A binder for this site on the YCII-related domain-containing protein must reconcile two kinds of chemistry. A target helix presents nonpolar side chains interspersed with glutamates, while the neighboring strands offer backbone groups, aspartates and an arginine. Covering the nonpolar surface displaces water to advantage, but any polar group buried along the way needs a new partner.

The target sequence is: MKFLMLVFSDPARSSDEEPPVPIEQWVEEAYGSGKATDGDRLRPSAEARTIRRRDGEVRVTDGPATPAHVEIAGFDILECADMEEAIALAGRHPMATAGIIELRPAWPLDL

The starting minibinder, 64 residues long, is: GEEGQEEGETDEEYLRRLRRRLRRALRRETWYLDPNNPFTDEEIEEIAQGILERVAERMRRRRQ

The two are predicted to dock like this:
């Protein structure tokens, strides 16, 4: 199963809690096993542009389509057997401790 | 697959592709945690090489 793993910074969170593993170990567990295949970091939402086409014209506004109180800082693409495995892997990521991680299961197109 | 190797891809081709993924992931993931003090290029290469060696060993053992 494919999952979008969204990594959020959470400016309201202040904690000295230690993650279960250091980041390089998480990268080995995820990417070294093929359970993560791609990802990138994202520029702040203030740099987003929202695009619509209305009456045949492209209209561009600054910022994200939906304002949010937490920032998406990046993403990974996961390939796991099921949601339980994806949760276990994401929960070990240091940003699950320091921030927030959201898992969105992809809906296969079956081509 | 279990290791993410594609059909028709040799082990060497897969490990080369995996090296690129590991380097990008190490750069990105350490940035989340400490944007002002990320891993150096040298640290990233050393860590990626260590991971690749362990992956290659696991692949050899599975084929035996």
């Amino acid at each position: 199963m494919k999952f979008l793993m969204l990594v959020f910074s959470d400016p309201a969170r202040s904690s000295d809690e230690e993650p279960p593993v250091p980041i390089e170990q998480w990268v080995e567990e995820a990417y070294g096993s093929g359970k993560a295949t791609d990802g990138d970091r994202l520029r702040p939402s203030a740099e987003a542009r929202t695009i619509r086409r209305r009456d045949g014209e492209v209209r561009v506004t600054d910022g994200p389509a939906t304002p949010a109180h937490v920032e998406i800082a990046g993403f990974d693409i996961l390939e796991c057997a099921d949601m339980e495995e994806a949760i276990a892997l994401a929960g070990r990521h240091p940003m699950a401790t320091a921030g927030i991680i959201e898992l969105r299961p992809a809906w296969p197109l079956d081509l | 697959g279990e290791e993410g190797q594609e059909e028709g891809e040799t082990d060497e081709e897969y490990l080369r592709r995996l090296r690129r993924r590991l380097r990008r992931a190490l750069r990105r993931e350490t940035w989340y945690l400490d944007p002002n003090n990320p891993f150096t290029d040298e640290e990233i290469e050393e860590i990626a090489q260590g991971i690749l060696e362990r992956v290659a060993e696991r692949m050899r053992r599975r084929r035996q």

All structures and binding outcomes here are computed predictions, not measurements. The binder's first helix lies across the target's helix and strands, with binder Arg28 pairing with target Asp76. Its second helix runs along target Glu24, Glu28 and Gly32. Each candidate carries one or more binder mutations and is compared with the incumbent, the best design so far, from which it is made.

As a result of Tyr32→Ile, in the first helix, predicted affinity increases. The tyrosine lies against target Val7, Ala73, Gly74 and Met95 and hydrogen-bonds to the backbone of target Phe75. Isoleucine gives up that bond, keeps target Ala73 and Met95, and adds target Arg41. A compact nonpolar group may fit this patch more comfortably, although the contacts alone do not establish why. This candidate becomes the incumbent.

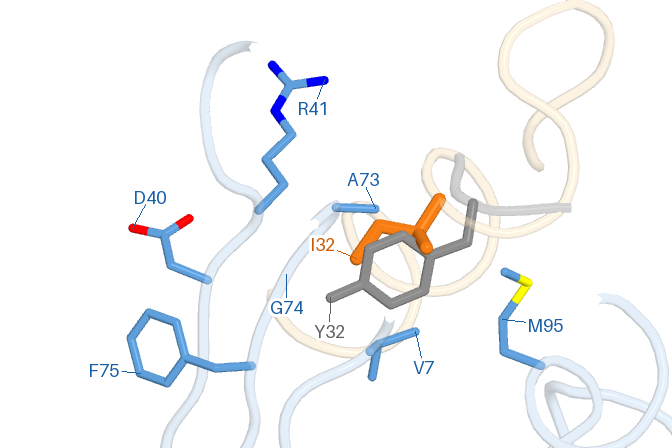
Tyr32→Ile near target Val7, Arg41, Ala73, Phe75 and Met95, with the old side chain gray, the new one orange and target residues blue. Throughout, dashed lines are the polar contacts of just the one model drawn; the text counts only contacts that most of the models share.

Relative to the incumbent, Glu29→Tyr with Trp31→Phe seems to favor complex formation in the model. Binder Glu29 hydrogen-bonds to target His93 but holds a negative charge near target Asp76. Tyrosine instead hydrogen-bonds to that aspartate and rests against target Val7, Ile23 and His93. Further along the helix, Phe31 only grazes target Arg41, which the tryptophan covers. Relief of repulsion is a plausible explanation, but neither mutation is tested alone. Both are carried forward.

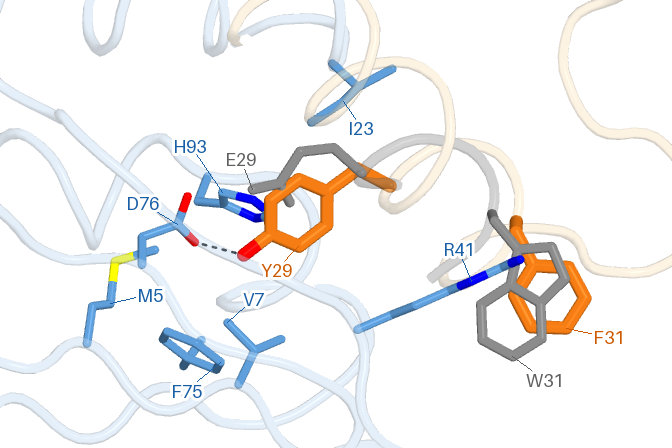
Glu29→Tyr and Trp31→Phe with target Val7, Ile23, Arg41, Asp76 and His93.

For Arg24→Lys with Tyr29→Gln, the prediction is worse binding. Binder Arg24 forms a salt bridge with target Asp40 and a hydrogen bond to the backbone of target Gly39; lysine, despite its charge, finds no lasting partner. Glutamine hydrogen-bonds to target Asp76 and His93 but loses the ring's contact with target Val7. Either loss could be responsible, and the incumbent stays.

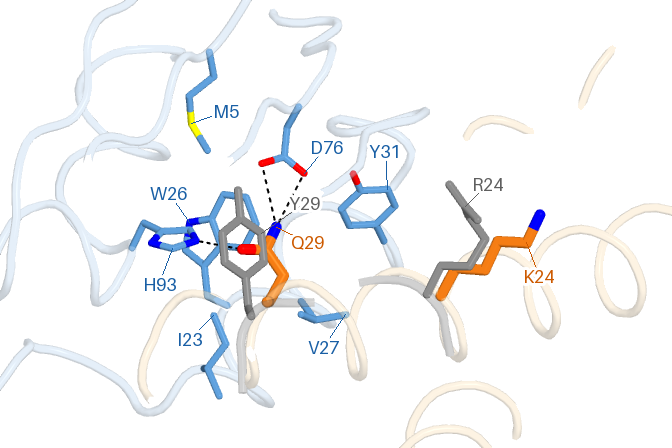
Tyr29→Gln and Arg24→Lys with target Ile23, Val27, Tyr31, Asp76 and His93.

Together, Glu2→Tyr, Phe31→Glu and Arg62→Ala do not appreciably alter the binder's predicted affinity. Binder position 2, in the opening loop, merely brushes the target in either form, and position 62, in the second helix, remains unengaged. Glu31 gains a salt bridge to target Arg41, perhaps offset by the cost of taking both charges out of water. None is retained.

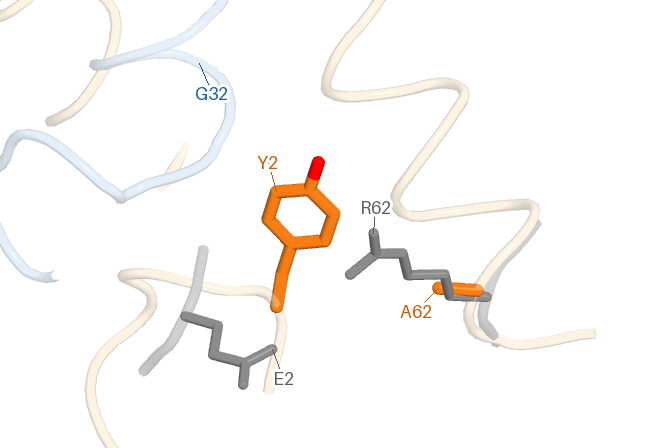
Glu2→Tyr and Arg62→Ala with target Gly32, the old binder laid onto the new pose.

For Arg21→Lys, the predicted outcome is essentially no change in affinity. From the first helix, both side chains lie against target Tyr31 and Thr37 and hydrogen-bond to the latter's backbone. A flexible stem ending in a donor appears sufficient here. The incumbent keeps its arginine.

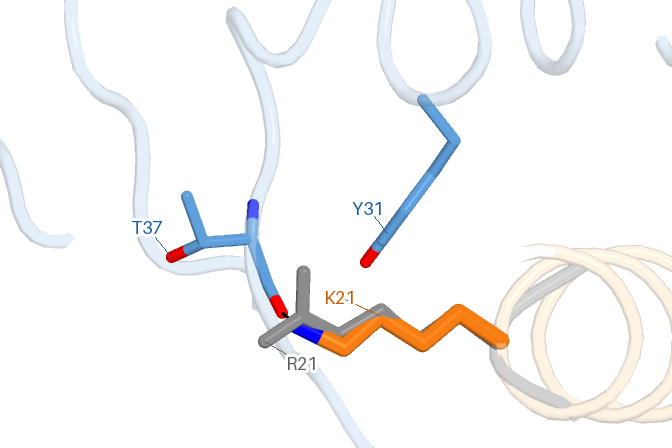
Arg21→Lys beside target Tyr31 and Thr37.

With Arg28→Lys and Ile51→Arg, predicted affinity decreases sharply. Lysine preserves the salt bridge to target Asp76 but loses arginine's hydrogen bonds to target Tyr31 and the Gly39 backbone, bonding to the target's Phe75 backbone instead. In the second helix, Arg51 scarcely reaches target Glu28, against which isoleucine packs. Complementary charge seems a poor substitute for fit, though the damage cannot be apportioned. The candidate is dropped.

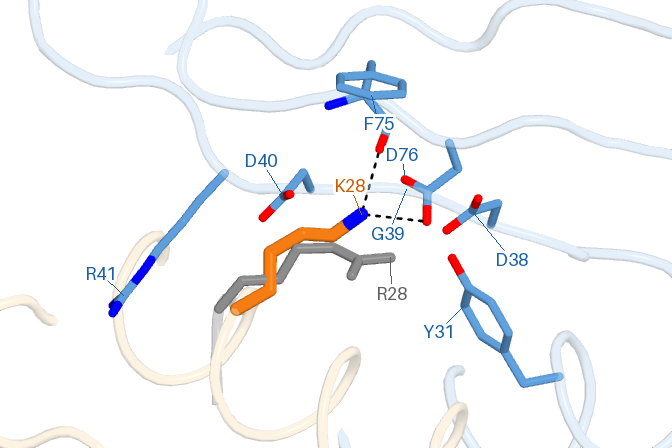
Arg28→Lys among target Tyr31, Gly39, Asp40, Arg41, Phe75 and Asp76.

Compared with the incumbent, Leu18→Ile with Ile51→Leu is predicted to disfavor complex formation. In the first helix, Ile18 largely loses leucine's contact with target Tyr31, while Leu51 still meets target Glu28. Both mutations only move a branch point, which suggests that shape matters at one or both positions. Neither is kept.

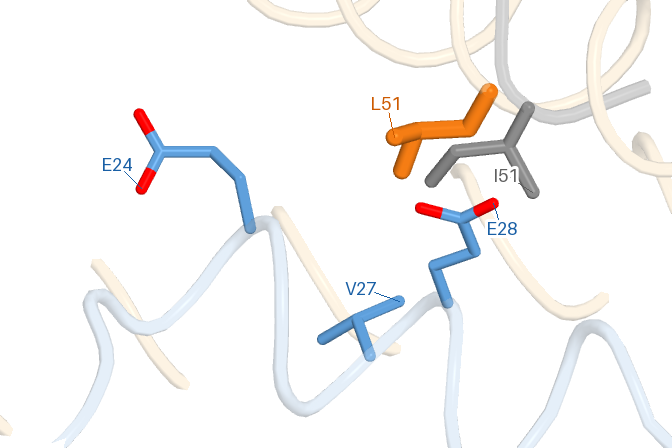
Ile51→Leu beside target Glu24, Val27 and Glu28.

The forecast for Tyr29→Ile with Arg58→Asn is weaker binding. Isoleucine touches target Ile23 and Trp26 but abandons target Val7 and His93, and has no hydroxyl to offer target Asp76. Binder Arg58, in the second helix, has only marginal contacts to lose, so the missing tyrosine is the likelier cause, though it is not isolated. The incumbent stands.

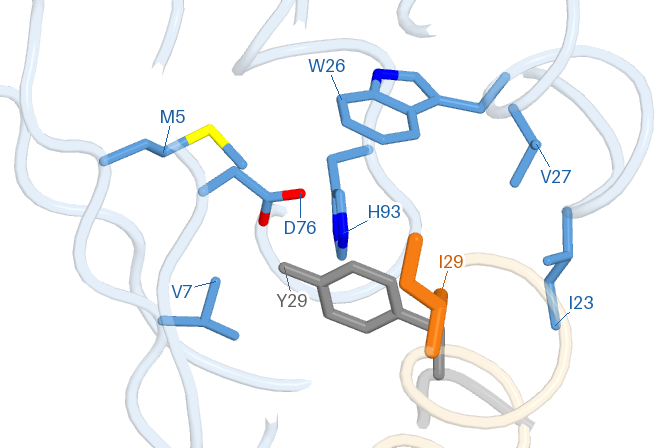
Tyr29→Ile among target Val7, Ile23, Trp26, Asp76 and His93.

Within the binder's opening loop, Glu3→Pro leaves computed affinity about where it is. Both residues just skim target Ser33 and Gly34, so removing a charge and restricting the backbone here apparently matter little. The mutation is not adopted from this candidate.

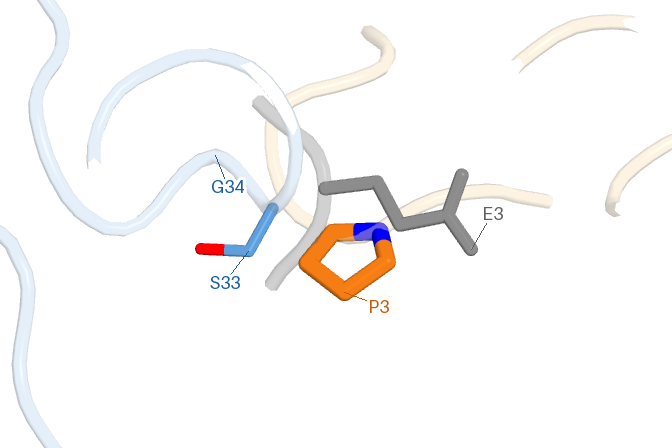
Glu3→Pro beside target Ser33 and Gly34.

For Leu18→Met, Leu26→Tyr and Ile51→Met, the predicted outcome is a large loss of affinity. Both methionines keep their predecessors' partners and reach further along the target helix, while Tyr26, in the binder's first helix, trades target Val27 for Ile23. Elsewhere, binder Arg21 leaves target Tyr31, and binder Arg24 loses its bond to target Gly39. The longer side chains may unsettle the seating of the helices despite their added contacts. All are discarded.

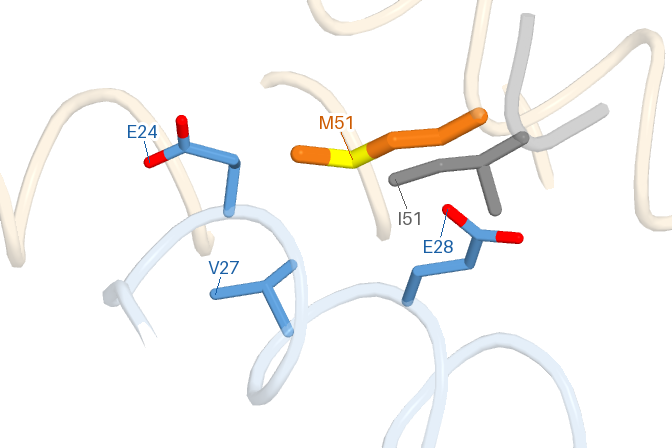
Ile51→Met beside target Glu24, Val27 and Glu28.

As a result of Glu3→Pro, Thr30→Ser and Glu45→Asp, predicted affinity increases. Pro3 again skims the target, Ser30 gives up threonine's faint touch on target Ile23, and position 45 in the second helix has no stable partner before or after. Binder Leu22 gains contact with target Tyr31, but the mutated residues' own contacts do not explain the gain. Proline alone has made little difference, which hints at the other mutations or the combination. All three enter the incumbent.

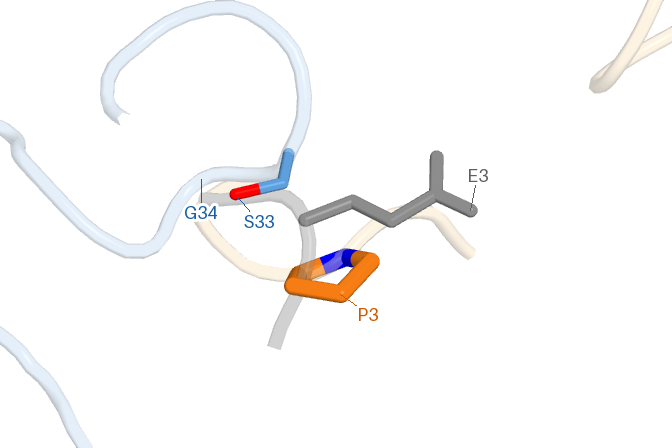
Glu3→Pro with target Ser33 and Gly34.

Relative to this incumbent, Arg24→Leu, Ala25→Tyr and Tyr29→Phe are predicted to strongly disfavor complex formation. The model cannot place this binder reliably, so its new contacts are unknown. The mutations remove the groups that bond to target Gly39, Asp40 and, from binder position 29, Asp76. They also put a large ring where a methyl group meets target Val27 and Tyr31. Any of these could contribute, and the candidate is set aside.

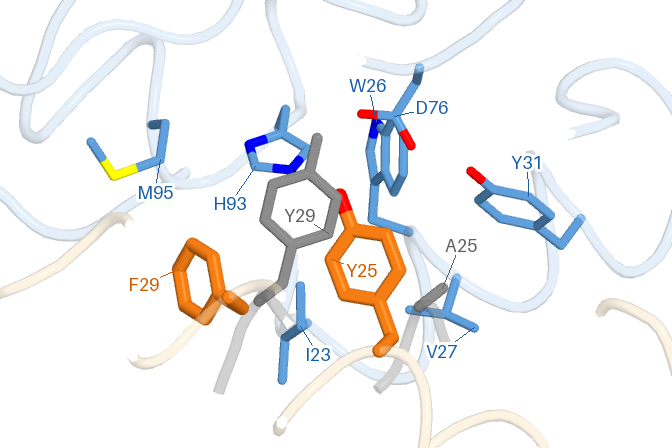
Tyr29→Phe and Ala25→Tyr with target Ile23, Val27, Tyr31, Asp76 and His93.

For Leu18→Tyr, in short, much worse binding is expected. The ring maintains leucine's contact with target Tyr31 and adds target Gly32, but binder Arg24 loses its hydrogen bond to target Gly39. Extra bulk may shift the first helix, although these modest contact changes hardly account for so large a loss. Leucine stays.

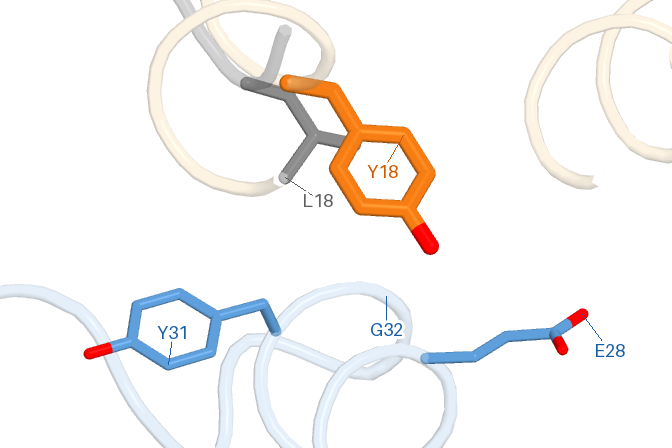
Leu18→Tyr near target Glu28, Tyr31 and Gly32.

Within the second helix, Ile51→Asn greatly decreases the binder's modeled affinity. Asparagine still lies against target Glu28 and even hydrogen-bonds to it, while binder Leu22 moves from target Tyr31 to Val27 and binder Arg24 loses its backbone bond. Isoleucine's branched, nonpolar shape may support the surrounding packing in a way that a hydrogen bond cannot replace. The incumbent keeps it.

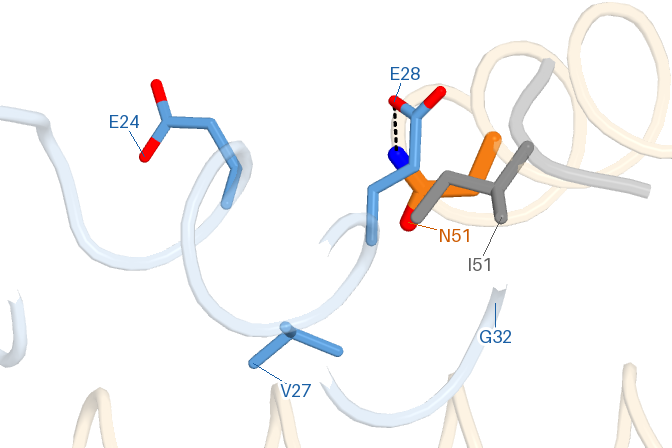
Ile51→Asn near target Glu24, Val27, Glu28 and Gly32.

The predicted outcome for Leu22→Ile is little or no change in affinity. This first-helix side chain exchanges target Tyr31 for target Val27, apparently an even trade of nonpolar contacts. Leucine is retained.

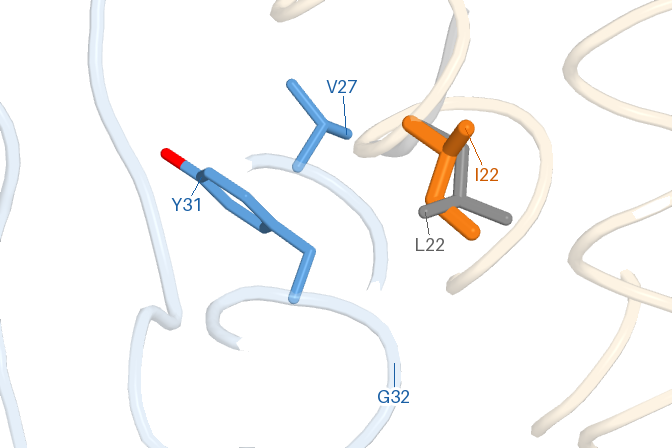
Leu22→Ile beside target Val27, Tyr31 and Gly32.

Following Arg21→Ile, Leu26→Glu and Ile47→Leu, computed affinity falls steeply. Ile21 keeps target Tyr31 but loses both packing and hydrogen bonding to target Thr37. Glu26 retains leucine's neighbors, target Glu24 and Val27, presumably an unfavorable setting for a carboxylate since one is acidic and the other nonpolar. Leu47, in the second helix, still meets target Glu24. The individual effects are unresolved, and the incumbent remains.

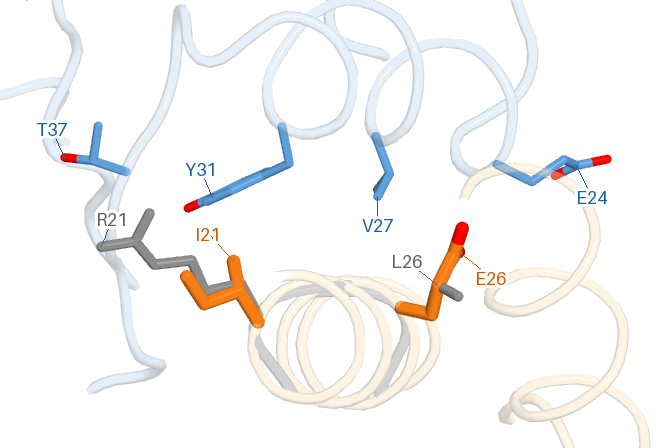
Leu26→Glu and Arg21→Ile with target Glu24, Val27, Tyr31 and Thr37.

Against the incumbent, Arg21→Gln seems to leave modeled complex formation unaffected. Glutamine no longer packs against target Thr37 but keeps the hydrogen bond to its backbone and the contact with target Tyr31. Together with the lysine result, this suggests that the position needs neither arginine's particular shape nor a positive charge. The mutation is not carried forward.

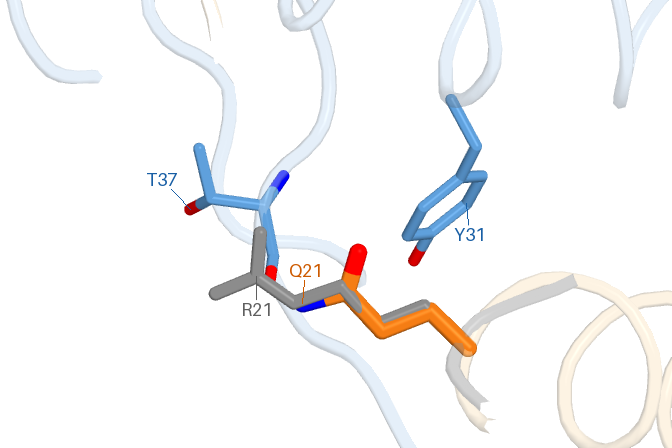
Arg21→Gln beside target Tyr31 and Thr37.

The best design overall carries Glu3→Pro, Glu29→Tyr, Thr30→Ser, Trp31→Phe, Tyr32→Ile and Glu45→Asp. It is predicted to bind far better than the starting design, and its interface is modeled with confidence.

Its sequence is: GEPGQEEGETDEEYLRRLRRRLRRALRRYSFILDPNNPFTDEEIDEIAQGILERVAERMRRRRQ

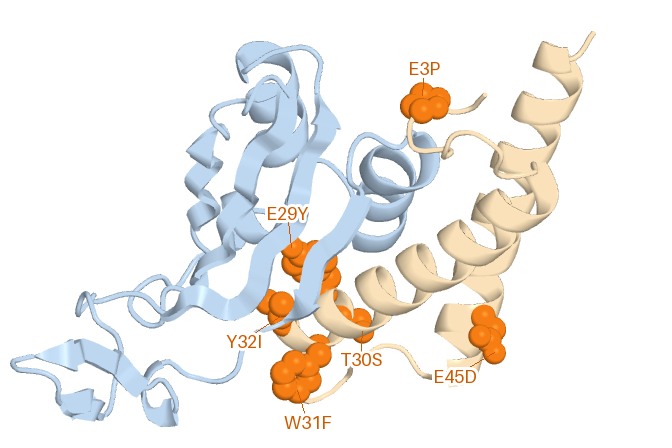
The whole final complex, with the target pale blue, the binder pale orange and side chains that differ from the start as orange spheres.

The predictions favor a binder whose first helix supplies well-placed donors to the target's strands: Arg24 for target Gly39 and Asp40, Arg28 for target Gly39 and Asp76 as well as the helical Tyr31, and Tyr29 for target Asp76, its ring against target Val7, Ile23 and His93. Binder position 21 accepts arginine, lysine or glutamine, each bonding to the target's Thr37 backbone. Isoleucine is preferred to tyrosine at binder position 32, where it joins Leu33 against target Met95. Along the target helix, the favored binder surface is aliphatic, formed by Leu18, leucine or isoleucine at 22, Ala25, Leu26, Ile47 and Ile51, with binder Arg54 pairing with target Glu28.

The clearest predicted liabilities are tyrosine at binder position 18 and asparagine at 51. Combined mutations also argue, less decisively, against glutamate at 26 or 29, large rings at 25 or 26, lysine in place of Arg24 or Arg28, and other replacements for Tyr29 or Ile51. An added hydrogen bond or salt bridge does not by itself promise higher predicted affinity; it appears to help only when the side chain also fits its surroundings.